# Mutations at the interface of a minibinder and an M17 leucyl aminopeptidase domain

Target, a bacterial peptidase M17 leucyl aminopeptidase N-terminal domain-containing protein: MAMLSIDPYPKIDFIEDIQTDLIFTTLFEDLGAPKGIAGMVDWRLNGFISHTMLDQKVHGTFRECTLMPLDPPFQSSRLCIVGLGSWRSYNSLQLKRLLPMLLRTIMHLKPTACLVCIPKLLKESYKNETQAIVSEFFSEIDIDIKIDIQTTPIA

Starting binder, 81 residues: MSRRRRGRRLFRFTREIIRALLDLFDEMSDKQVSAFIDLMFSMMRNRKRLTEEEFERQLRRKGFSEEMIRRLAEVYRKMRR

Predicted complex (target, then binder):
Amino acid sequence: MAMLSIDPYPKIDFIEDIQTDLIFTTLFEDLGAPKGIAGMVDWRLNGFISHTMLDQKVHGTFRECTLMPLDPPFQSSRLCIVGLGSWRSYNSLQLKRLLPMLLRTIMHLKPTACLVCIPKLLKESYKNETQAIVSEFFSEIDIDIKIDIQTTPIA
Amino acid sequence: MSRRRRGRRLFRFTREIIRALLDLFDEMSDKQVSAFIDLMFSMMRNRKRLTEEEFERQLRRKGFSEEMIRRLAEVYRKMRR
Repeated sequence: MAMLSIDPYPKIDFIEDIQTDLIFTTLFEDLGAPKGIAGMVDWRLNGFISHTMLDQKVHGTFRECTLMPLDPPFQSSRLCIVGLGSWRSYNSLQLKRLLPMLLRTIMHLKPTACLVCIPKLLKESYKNETQAIVSEFFSEIDIDIKIDIQTTPIA
Repeated sequence: MSRRRRGRRLFRFTREIIRALLDLFDEMSDKQVSAFIDLMFSMMRNRKRLTEEEFERQLRRKGFSEEMIRRLAEVYRKMRR
């Protein structure tokens, strides 16, 4: 049974201490550097994500998925960097297409717990639309994985 | 006094059902996947399950092929139990 946890005020100052097995974070292909939680992870990795983007090994193309191991001090053993494509094109249609891919990755990697970090839509049609879409998508999932969801502004 | 939570799940999204849906999604356009998800969201928000016939009719209106409708209806039947 999936156990959902939605934290509108996450404790991201110490991302390495979050008790989870897999972290999903996002990357836009046209922002030049990781933002939000991806930026915090990148900072803890001494800019590894940014350098990998400069070396053209990670692009942020829509639905691109890059899996990498995380070493101590991270409590999570894995990070999945999910491409969102162009930030100007990021909308609810794109978000709804992204979520099945996240679920497939979760089903494939079989983490005991995961943290899913999704940036807020640029133009929400109603208050907390991003959080509502993501939480509704995972709310009826009947699998034995704890899924923590976080939505944060892009900037 | 305690509230029972068993009746709050409208559908069973087991690993088997999820895998079947995800495989079908690979054969859909992005708009079709979004339309299917919106249909499911509508049922969950209203706490009302469409009959199989209504479900197929809604998919047909959204432009799904008869073959895909048949395959989705099979999964729908299983998730309704």

The target site combines a hydrophobic patch (P100, L103, M107, I133, F137, I141) with a basic edge (R63, K96, R97, R104) and an acidic edge (E136, E140, D142). The binder covers it with an N-terminal loop and two helices. All structures and outcomes here come from computation, not measurement. Each step mutates the best design so far, called the template, and is compared with it.

## Helix 2 and the end of helix 1

Introduced together, F41I and M44R give a lower predicted affinity. In helix 2, the binder's F41 lies against target I133, E136 and F137, whereas isoleucine reaches only E136. R44 adds salt bridges to target E136 and E140 and a hydrogen bond to S139. These may not repay the lost aromatic packing, although neither mutation is tested alone.

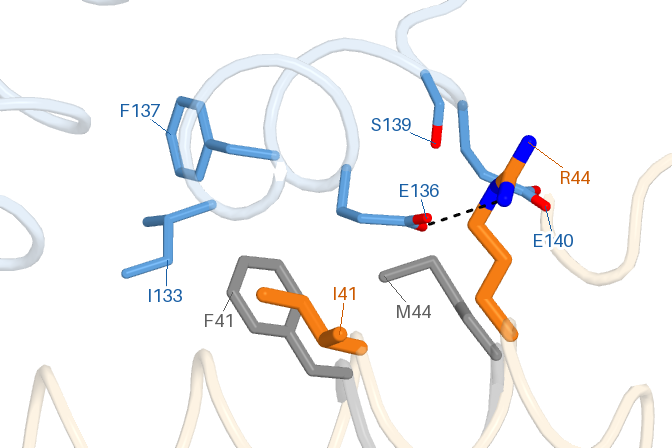
F41I and M44R near target I133, E136, F137, S139 and E140, with old side chains gray, new ones orange and target residues blue. These views use one predicted model apiece and draw its polar contacts as dashes; the discussion ignores those that don't recur across predictions.

The effect of I37Y, also in helix 2, is predicted to be unfavorable. Isoleucine packs against target P100 and F137. With tyrosine the binder adopts another pose, in which the ring meets target K35, G39 and W43 and a hydrogen bond forms to the G36 backbone.

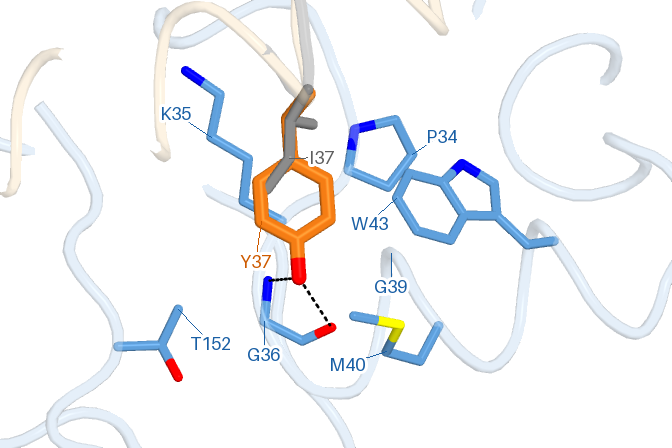
I37Y near target K35, G36, G39 and W43, with the old binder overlaid on the new pose.

F25L with M44I renders the binder more potent in the prediction. L25, in helix 1, keeps the contact with target P100, and I44 stays against E140. The backbones of binder L25 and M28 now hydrogen-bond to target R97. The smaller leucine may let the helix end settle closer, but the credit belongs to the pair, which enters the template.

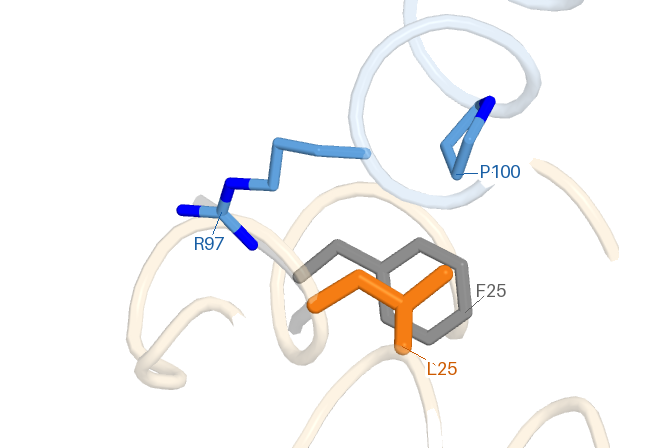
F25L beside target R97 and P100.

For D30E with I44V, the computed consequence is a large loss. In helix 2, E30 retains the salt bridge to target R97 and V44 still touches E140, but both backbone bonds to R97 disappear. Those changes do not clearly explain so large a drop.

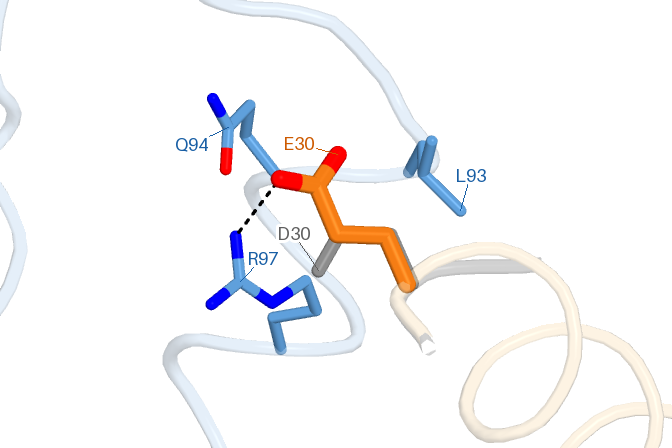
D30E beside target L93, Q94 and R97.

Combining L22R and S34D gives a much weaker predicted affinity. Binder L22, in helix 1, rests on target P100, L103 and R104, while S34, in helix 2, only grazes L93 and K96. The variant cannot be placed reliably. A positive charge on a hydrophobic patch beside R104 is the likelier cause, though S34D may contribute.

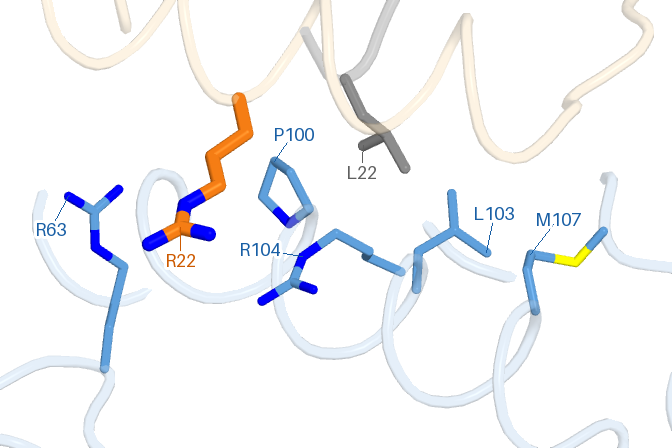
L22R near target P100, L103, R104 and M107.

## The N-terminal loop and the F137 patch

R9Y has a favorable effect on modelled binding. In the binder's loop, R9 touches target M1 and forms a salt bridge with D142; tyrosine instead packs against E140 and D142. The ring appears to suit this acidic surface better than the flexible arginine, even though binder R15 loses contact with target I143. Y9 is carried forward.

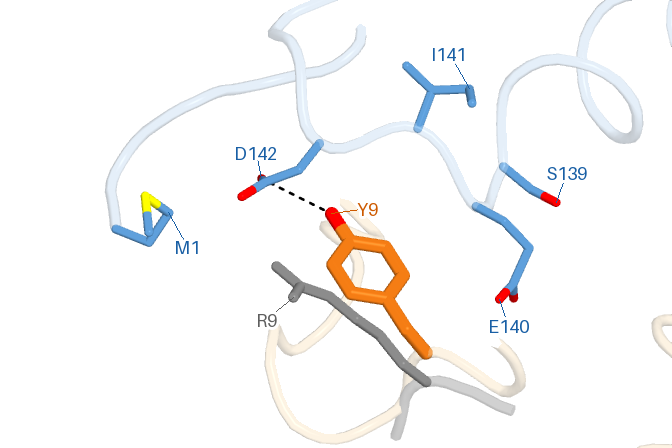
R9Y near target M1, E140 and D142.

I37V with F41L leaves predicted potency about the same, and the template stands. V37 keeps target K96 but loses F137, while L41 keeps E136 and F137 but loses I133. The backbone bonds to R97 also go. New contacts from binder D30 to target R63 and from D38 to K96 may compensate.

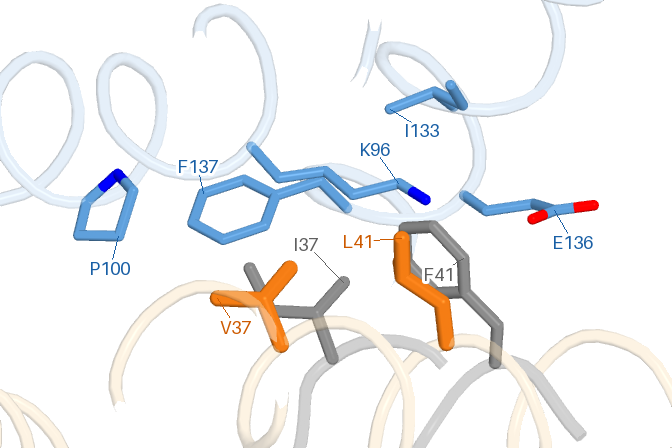
I37V and F41L near target K96, P100, I133, E136 and F137.

Applied to the current template, I37Y makes essentially no difference to computed binding and is not retained. This time tyrosine keeps isoleucine's contacts with target K96 and F137 and hydrogen-bonds to the K96 backbone. Binder D38 loses its salt bridge to K96, while D26 gains one to R63. The contrast with the earlier I37Y step suggests that tolerance depends on the surrounding sequence.

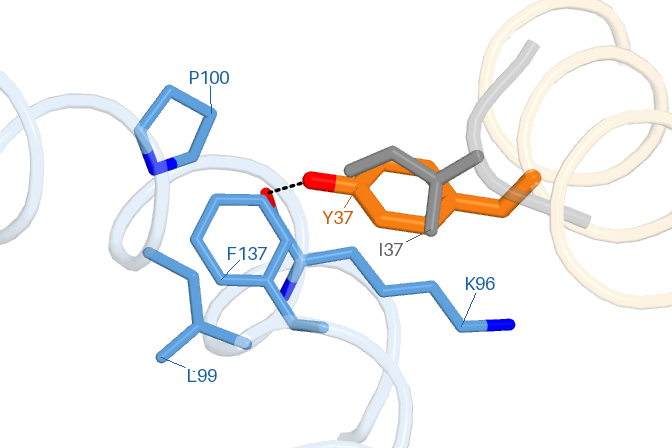
I37Y beside target K96, L99, P100 and F137.

## Contacts around P100 and R97

With L22K alone, predicted affinity is severely compromised. Leucine's packing on target P100, L103 and R104 gives way to a complex with no dependable geometry. As with arginine, a charged side chain probably fits poorly on this patch and is repelled by R104.

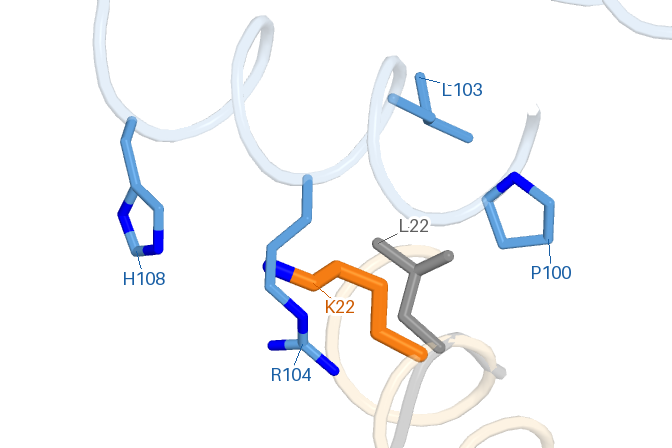
L22K near target P100, L103, R104 and H108, with the variant overlaid on the template's pose.

The effect of F13Y with L25K is strongly unfavorable in the model. The binder's loop residue F13 normally lies on target E140 and I141, and L25 on P100. No reliable pose emerges. Both mutations add polarity to packing positions, and lysine brings a positive charge toward the basic edge, so either could be responsible.

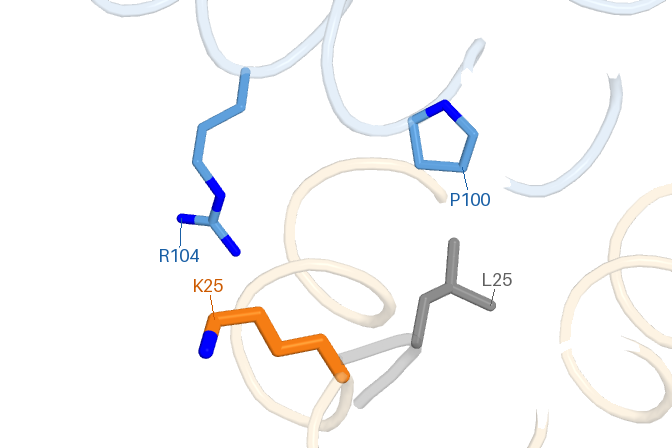
L25K near target P100 and R104, with the variant overlaid on the template's pose.

V33Q, in helix 2, renders the binder less potent by prediction. Valine packs against target R97, whereas glutamine hydrogen-bonds to R63. Despite new contacts elsewhere, the backbone bonds to R97 are lost, as is the contact of binder L22 with target L103. A compact nonpolar residue seems to seat this region better.

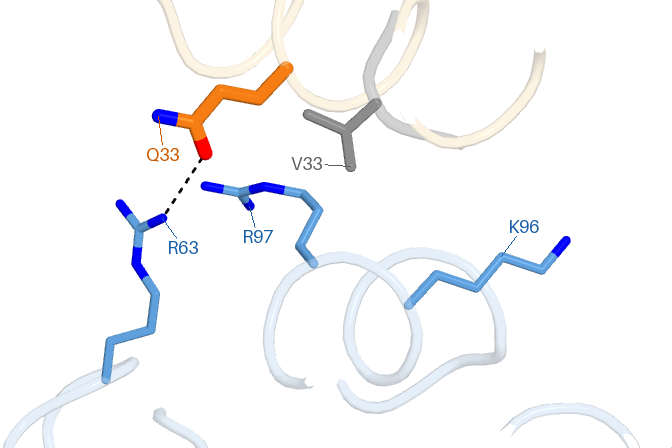
V33Q near target R63, K96 and R97.

## Backbone contacts and the R104 edge

The predicted consequence of F11H is a large loss of binding. The backbone of binder F11 hydrogen-bonds to target E140, but histidine makes no lasting contact. Binder L10 and R47 also release E140, and Y9 leaves D142. The phenyl ring may hold the loop in the shape these interactions require.

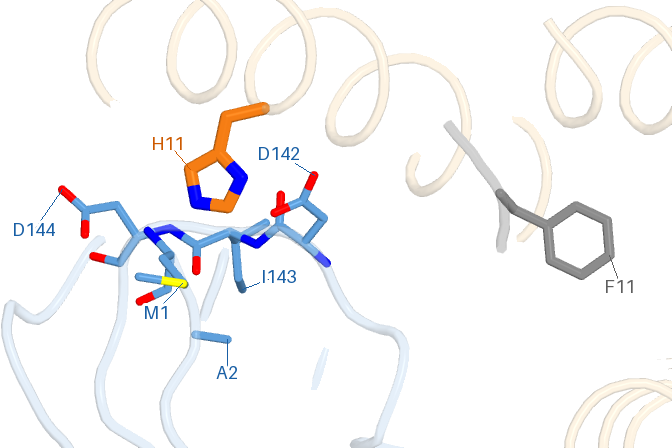
F11H near target M1, A2, D142, I143 and D144, with the old binder overlaid on the new pose.

With L10I, the neighboring loop mutation, expected affinity is conserved. Isoleucine keeps the backbone hydrogen bond to target E140, consistent with a position that binds through its main chain. Binder D26 gains a salt bridge to R63 without evident benefit, and the template keeps leucine.

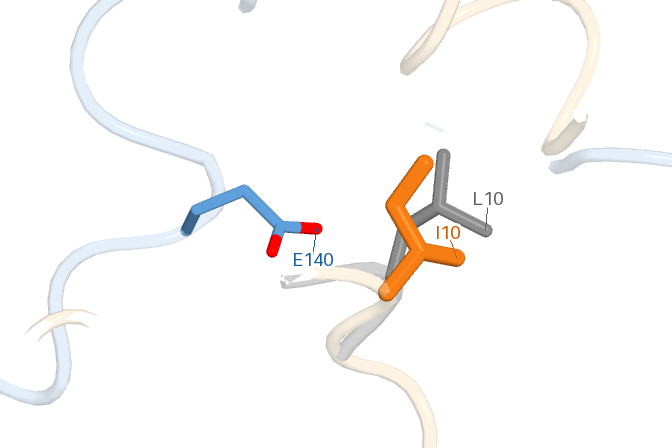
L10I beside target E140.

M1I with M28E has a strongly unfavorable computed effect. Binder M1 has no stable target contact, and isoleucine only brushes target L4. In the loop between the helices, E28 loses methionine's backbone bond to R97, and binder L22 loses its backbone bond to R104. Disruption of that loop is plausible, but M28E is not tested separately.

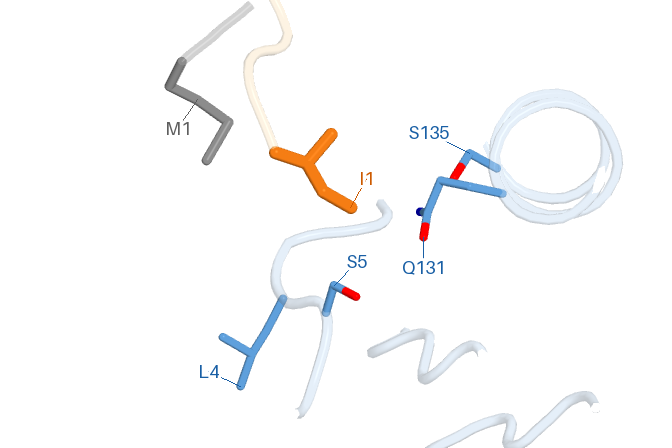
M1I near target L4, S5, Q131 and S135, with the old binder overlaid on the new pose.

D26Q leaves the binder neither more nor less potent in the model and is not adopted. In helix 1, aspartate's salt bridge to target R104 becomes a hydrogen bond. A neutral polar partner appears sufficient, perhaps because binder D23 also pairs with that arginine.

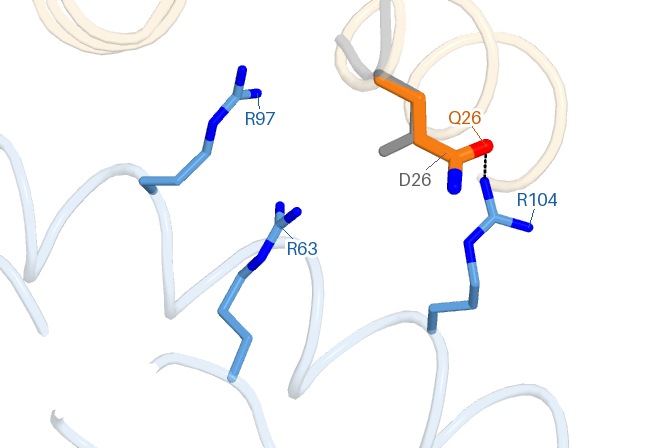
D26Q near target R63, R97 and R104.

For L10F with L22Y, the predicted result is a large loss. Leucine 10 supplies the binder's backbone bond to target E140 and L22 covers P100, L103 and R104, but the variant has no trustworthy placement. Tyrosine may be too bulky and polar for position 22, although an effect of L10F cannot be excluded.

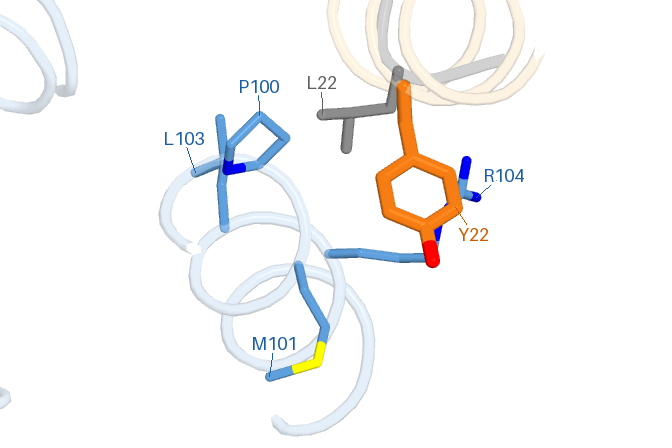
L22Y near target P100, M101, L103 and R104, with the variant overlaid on the template's pose.

## What the target wants

The best design carries R9Y, F25L and M44I. It has a confidently modelled interface and is predicted to bind far better than the starting binder.

Final binder: MSRRRRGRYLFRFTREIIRALLDLLDEMSDKQVSAFIDLMFSMIRNRKRLTEEEFERQLRRKGFSEEMIRRLAEVYRKMRR

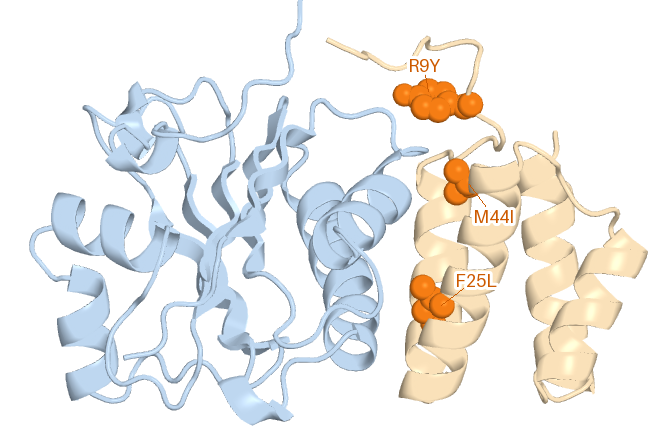
The final complex, with the target pale blue, the binder pale orange and side chains that differ from the start as orange spheres.

The predictions favor nonpolar side chains over the target's hydrophobic patch: binder I18, L22 and L25 along P100, L103 and M107, and I37 and F41 around F137. Every variant that replaces L22 fares far worse, while positions 37 and 41 tolerate some hydrophobic substitutions, depending on context.

At the acidic edge, they favor tyrosine at binder position 9, phenylalanine at 11 and a loop whose backbone bonds to target E140. I44, gained together with L25, packs on that glutamate, and R45 and R47 provide salt bridges to E136 and E140. At the basic edge, the best design uses a compact V33 and the acidic D23, D26, D30 and D38, with glutamine also acceptable at 26.

The changes to avoid, by prediction, are positive charge at binder position 22, histidine at 11 and glutamine at 33. More generally, extra polar contacts do not appear to make up for lost hydrophobic packing at this site.